# Editing a minibinder against a heavy-metal-associated domain

The site on this target, a heavy-metal-associated domain-containing protein from a Gemmatimonadaceae bacterium, poses a packing problem. Its helices present mostly small or nonpolar side chains, with a few charged ones among them, so a binder has to cover a greasy surface while accommodating its polar groups. Nothing here is measured: all structures and outcomes are computed predictions.

Target sequence: MRTIVMIDGMQAVHCVRAVQTALAMVPGISWCDVSMGRVEVEHDGRAVEPLLREAIGVAGFAVRTVHAERAVRRLPIIGDS

Starting binder, 76 residues: SNSNEAEAAELRQRAFYLFYMAIEIVENASSPRQLRSGIRIFRRAIRYYRRAGVSIRYLRIILRRMERRLRRMENQ

The predicted pose of the binder on its target:
Amino acid sequence: MRTIVMIDGMQAVHCVRAVQTALAMVPGISWCDVSMGRVEVEHDGRAVEPLLREAIGVAGFAVRTVHAERAVRRLPIIGDS
Amino acid sequence: SNSNEAEAAELRQRAFYLFYMAIEIVENASSPRQLRSGIRIFRRAIRYYRRAGVSIRYLRIILRRMERRLRRMENQ
Repeated sequence: MRTIVMIDGMQAVHCVRAVQTALAMVPGISWCDVSMGRVEVEHDGRAVEPLLREAIGVAGFAVRTVHAERAVRRLPIIGDS
Repeated sequence: SNSNEAEAAELRQRAFYLFYMAIEIVENASSPRQLRSGIRIFRRAIRYYRRAGVSIRYLRIILRRMERRLRRMENQ
């Protein structure tokens, strides 16, 4: 699953590290990109919106929007039995 | 915004410094003593977050993982 979060108040580079640190503790994240005002996470479904909001709130920032993209299904070639 | 929001923001800022410090200590911990020190600071951060009205479910998940790691380290 891919979830995109838009964040208010990220105006300095140290904010990126703060958000990265908080998101690193969220279970189920396999990949994370944090840039100014924007977070993108790939996860196994455990990084639900309320948990992402809480993590980002812990880092001191307000979530403006959360957009969960439909999983672009990467069908397993060999895992389907 | 009102004075409650400003007070909550100040408490969140204090809490975040403790949270960040605790994470750094725990991530670099190589002994039970170091890990216990980080966990104690993390619990203090939780108290400030609670006073600020921040939901602590995310923080409790993290704390329980830290405590499990400490128990494993102490059993070695």

In the starting design, binder helix 1 lays F16, F19, Y20 and I23 against the target. From helix 2, Y49 touches target V58 and hydrogen-bonds to its backbone. Binder S55, in a loop, and R57, Y58, L59 and I62, in helix 3, complete the interface. Each design is compared with its parent, the best design so far, and every edit is to the binder.

## F16L

In simulations of the complex, the F16L design binds far less favorably than the parent. F16, in helix 1, covers target A18 and A59, whereas the leucine design has no reliable placement. Alanines offer little surface, and a broad ring may be needed to span them.

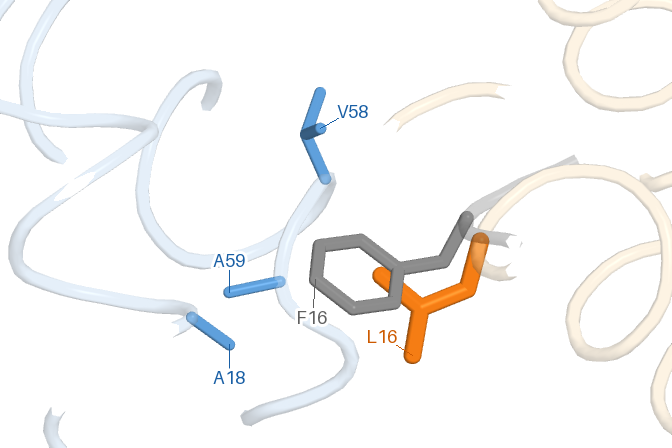
F16L beside target A18, V58 and A59, with the old side chain gray, the new one orange and target residues blue. Only one of the repeated predictions is pictured each time, with dashes for its possible hydrogen bonds; the text follows the consensus of the predictions, so the two can differ.

## F19L

Predicted binding strength for F19L seems much lower than for the parent. One turn along helix 1, F19 rests on target A22 and V58. With leucine the binding geometry is uncertain, which suggests that nonpolar character alone cannot replace the ring.

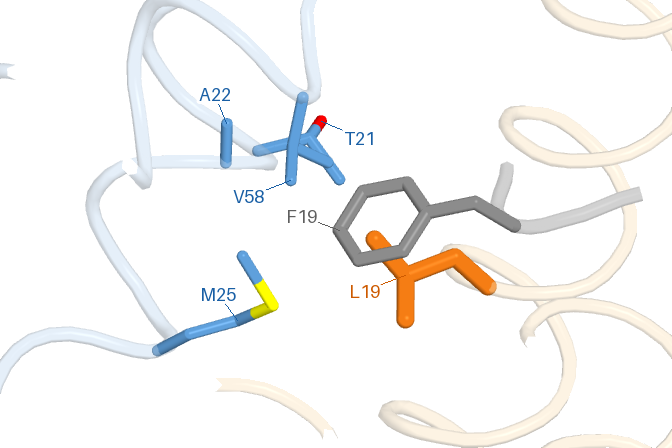
F19L with target T21, A22, M25 and V58.

## L59F

Given L59F, the model expects greatly diminished binding. L59, in helix 3, sits against target V58, and the edited design finds no dependable fit. Phenylalanine is also nonpolar, so its larger, flatter shape is the likely difficulty.

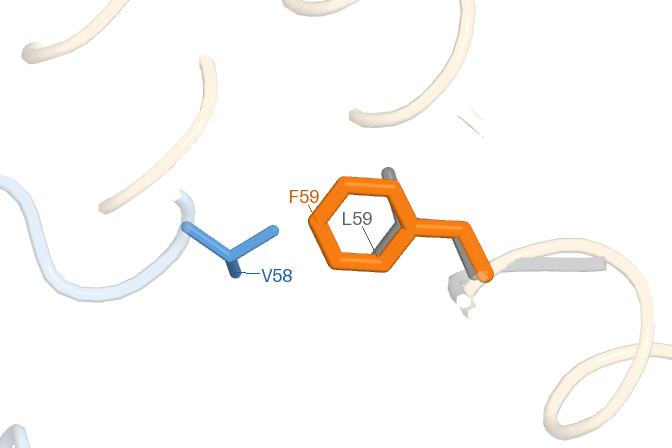
L59F laid onto the parent's pose, beside target V58.

## I62M

There is reason to expect that I62M makes binding much weaker. I62, further along helix 3, meets target M25, but the contacts of its replacement cannot be assigned with confidence. A stiff, branched side chain may support the flexible target methionine better than another methionine does.

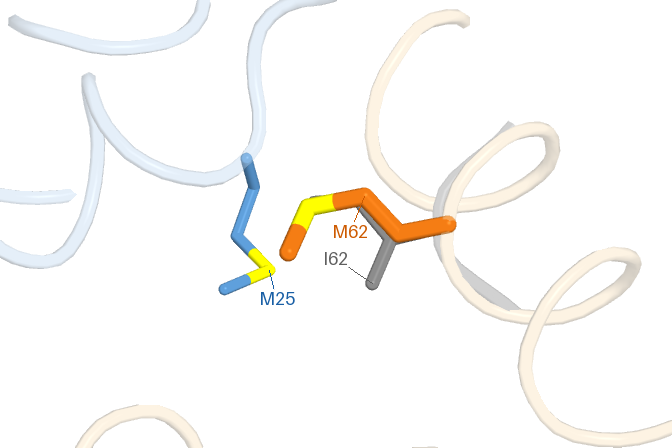
I62M next to target M25.

## S55P

The S55P design binds far more favorably than the parent in simulation. S55, in the loop before helix 3, touches target E54 and hydrogen-bonds to it. Proline keeps the touch and loses the bond, so the contacts do not explain the gain. Its ring restricts the backbone and may hold the start of the helix in a useful position. This design becomes the parent.

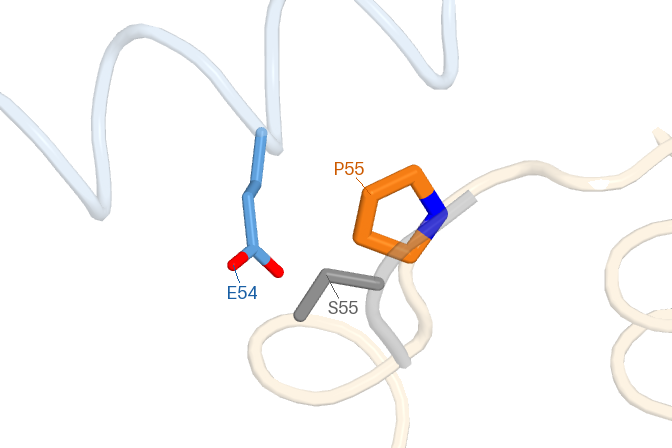
S55P next to target E54.

## I23M

Computed binding strength for I23M is far below that of the new parent. I23 leans on target M25 from helix 1, and after the edit the complex has no trustworthy arrangement. As at binder position 62, a branched side chain appears to suit target M25 better than a flexible one.

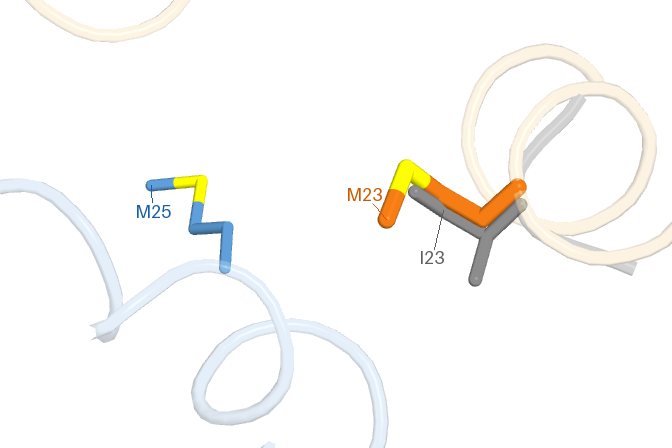
I23M beside target M25.

## Y20E

With Y20E, the model expects essentially unaltered binding. In this parent, Y20 of helix 1 lies against target T21, without the hydrogen bond to target R17 seen at the start. Glutamate only grazes target A18 and T21, while binder F16 gains contact with target V58. The tyrosine may contribute little, or the new contact may offset its loss. The parent keeps Y20.

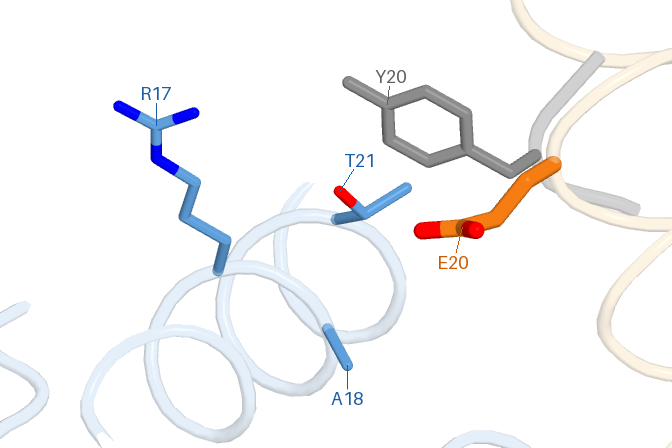
Y20E with target R17, A18 and T21.

## E27M

E27M is expected to make binding neither appreciably stronger nor weaker. E27, in helix 1, just brushes target M25, and methionine makes no lasting contact. The position probably lies too far out for a nonpolar side chain to add packing. The edit is not kept.

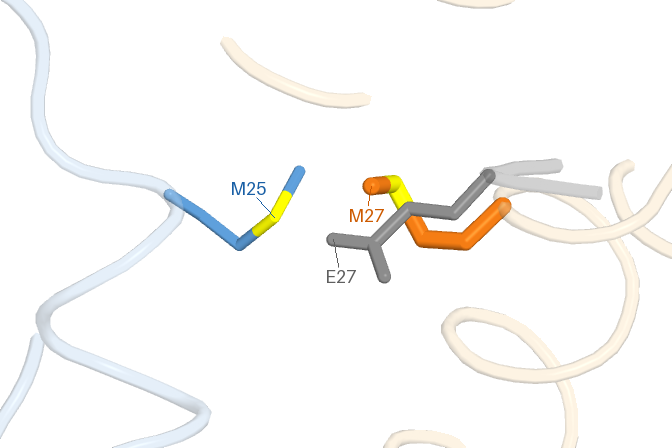
E27M and target M25.

## I61K

In the simulated complex, the I61K design binds much less favorably than the parent. I61, in helix 3, makes only glancing contact with target L51, yet lysine leaves the binder without a clear placement. So light a contact hardly explains the loss, though a charge beside a nonpolar patch could be costly.

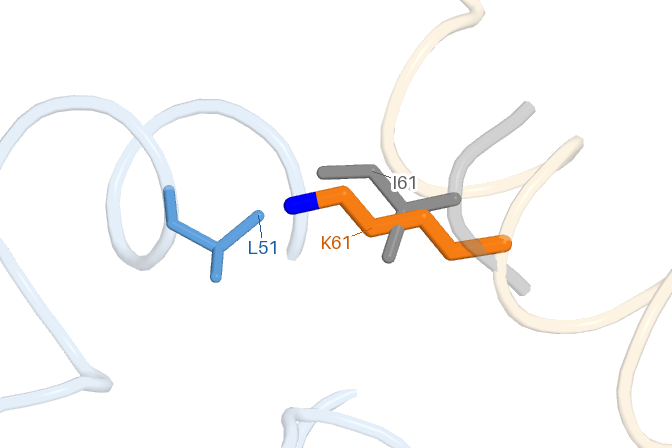
I61K near target L51.

## Y58V

Predicted binding for Y58V seems far weaker than for the parent. From helix 3, Y58 nestles among target M25, V26, L51, E54, A55 and V58. Its hydroxyl hydrogen-bonds to the backbone of target A22, and its own backbone bonds to target E54. The valine design yields no convincing complex, plausibly because valine has neither the reach nor the hydroxyl to bridge the target's helices.

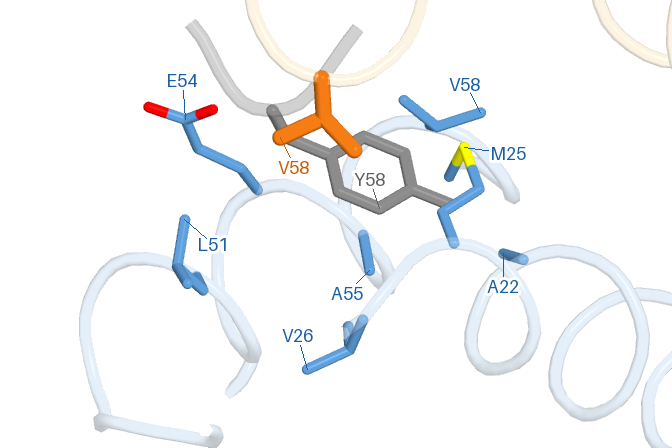
Y58V among target A22, M25, V26, L51, E54, A55 and V58.

## L59E

Given L59E, the model expects sharply diminished binding. Leucine's contact with target V58 gives way to an unresolved interface. Glutamate would bring a charge to a nonpolar spot, not far from the like charge of target E54. Together with L59F, this suggests that both shape and nonpolar character matter here.

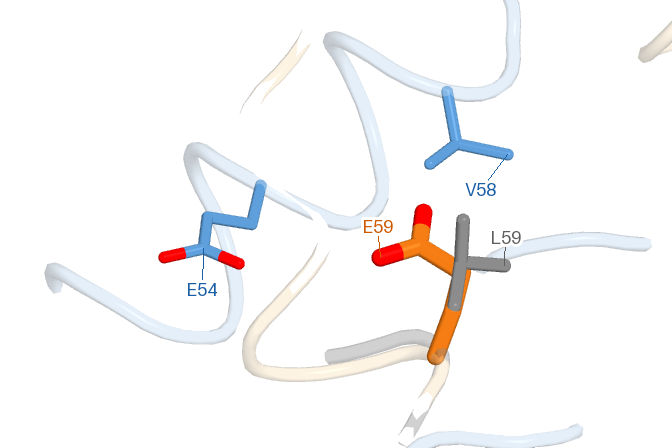
L59E laid onto the parent's pose, with target E54 and V58.

## Y58W

There is reason to expect much weaker binding from Y58W. Tyrosine fits between the target's helices and bonds to the backbone of target A22, while the tryptophan design cannot be placed reliably. Since a smaller and a larger replacement both fare badly, the site probably depends on tyrosine's dimensions, its hydroxyl, or both.

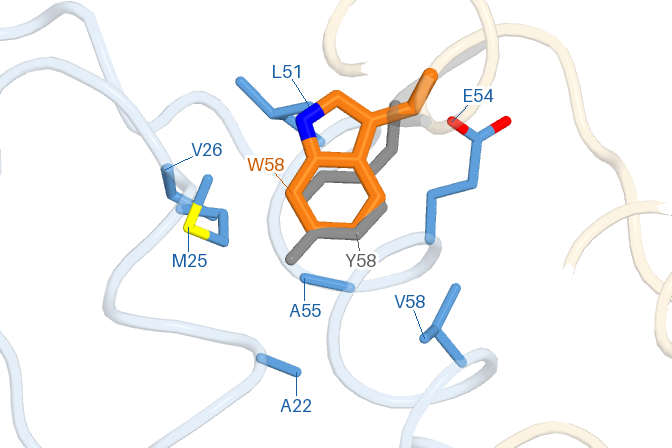
Y58W among target A22, M25, V26, L51, E54, A55 and V58.

## R65K

Simulations have the R65K design binding less favorably than the parent. R65, in helix 3, hydrogen-bonds to the backbone of target M25, whereas lysine holds no persistent contact. The charge is unchanged, so arginine's longer reach and forked hydrogen-bonding group are the likely advantage. R65 stays.

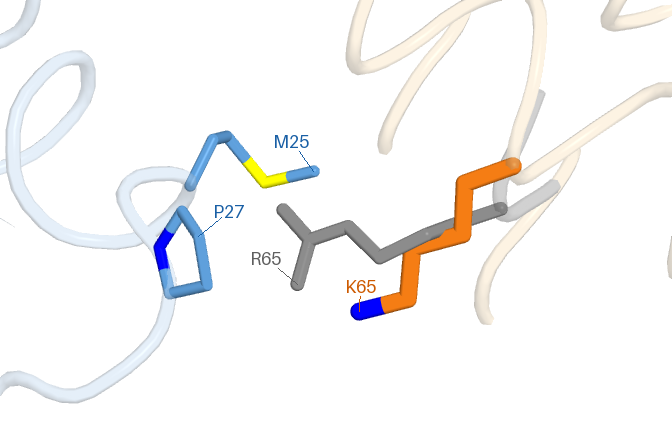
R65K with target M25 and P27.

## F19D

Modelled binding strength for F19D falls far below the parent's. The ring that covers target A22 and V58 is gone, and no credible binding mode emerges. Aspartate is short and costly to bury, but since leucine also fares badly, losing the ring may be explanation enough.

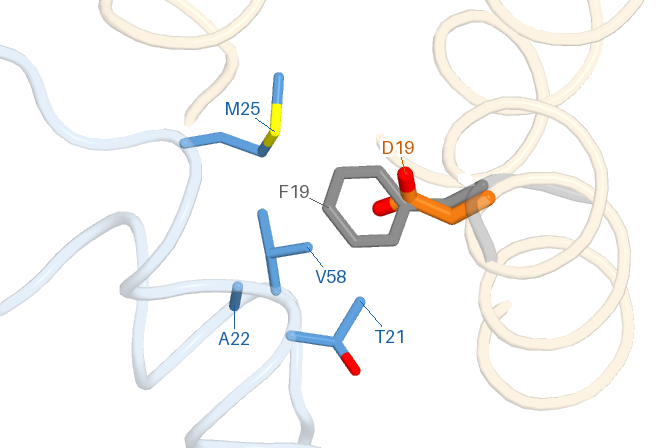
F19D laid onto the parent's pose, with target T21, A22, M25 and V58.

## R57T

Given R57T, the model expects improved binding. R57, early in helix 3, forms a salt bridge with target E54 and also bonds to it through the binder backbone. Threonine retains the backbone bond and replaces the salt bridge with a side-chain hydrogen bond. A short side chain may engage the carboxylate while giving up less freedom of movement. R57T joins S55P in the parent.

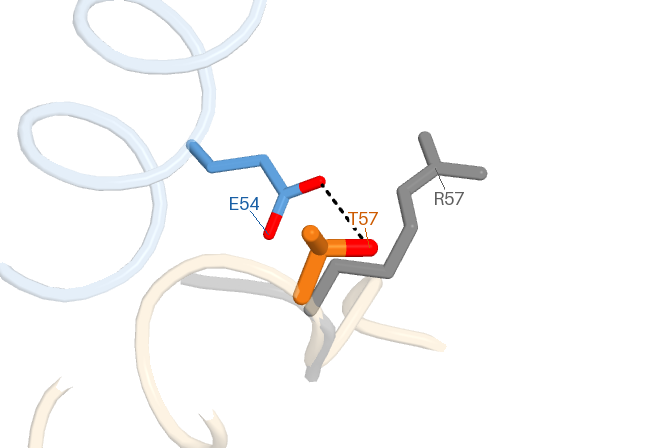
R57T beside target E54.

## I56L

There is reason to expect that I56L makes binding stronger. At the start of helix 3, isoleucine and leucine alike only skim target E54, so the contacts offer no explanation. Leucine generally favors helices more than isoleucine does and may steady this turn. The edit is kept.

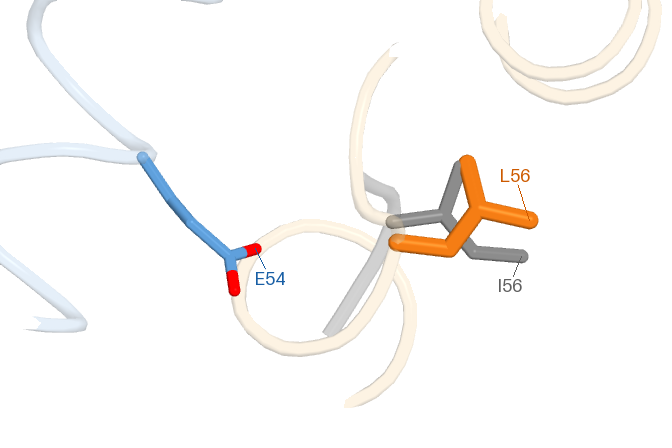
I56L near target E54.

## The resulting design

The best design carries S55P, I56L and R57T. It is predicted to bind far better than the starting design, and its interface is modelled with confidence.

Final sequence: SNSNEAEAAELRQRAFYLFYMAIEIVENASSPRQLRSGIRIFRRAIRYYRRAGVPLTYLRIILRRMERRLRRMENQ

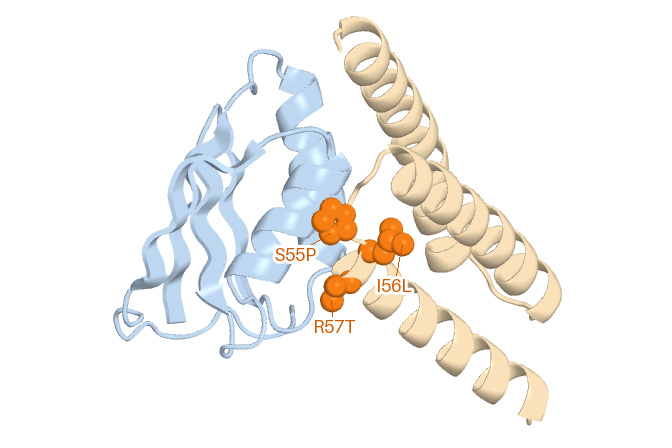
The whole final complex, with the target pale blue, the binder pale orange and the side chains changed by S55P, I56L and R57T as orange spheres.

## What this target wants from a binder

The predictions favor aromatic rings over the target's small nonpolar residues: binder F16 on target A18 and A59, binder F19 on target A22 and V58, and binder Y58 between the helices, with its hydroxyl reaching the backbone of target A22. Around these they favor branched aliphatic side chains, with binder I23 and I62 on target M25, binder L59 on target V58 and binder I61 on target L51.

For polar contacts, they favor arginine at binder position 65 to reach the backbone of target M25, and proline, leucine and threonine at binder positions 55 to 57, beside target E54. Binder Y49 keeps its bond to the backbone of target V58, but no edit tests its importance. Binder positions 20 and 27 each tolerate the one replacement tried.

The predictions argue against shrinking the rings at binder positions 16, 19 and 58, enlarging the side chains at 58 or 59, trading isoleucine for methionine at 23 or 62, shortening arginine to lysine at 65, and placing a charge at 19, 59 or 61.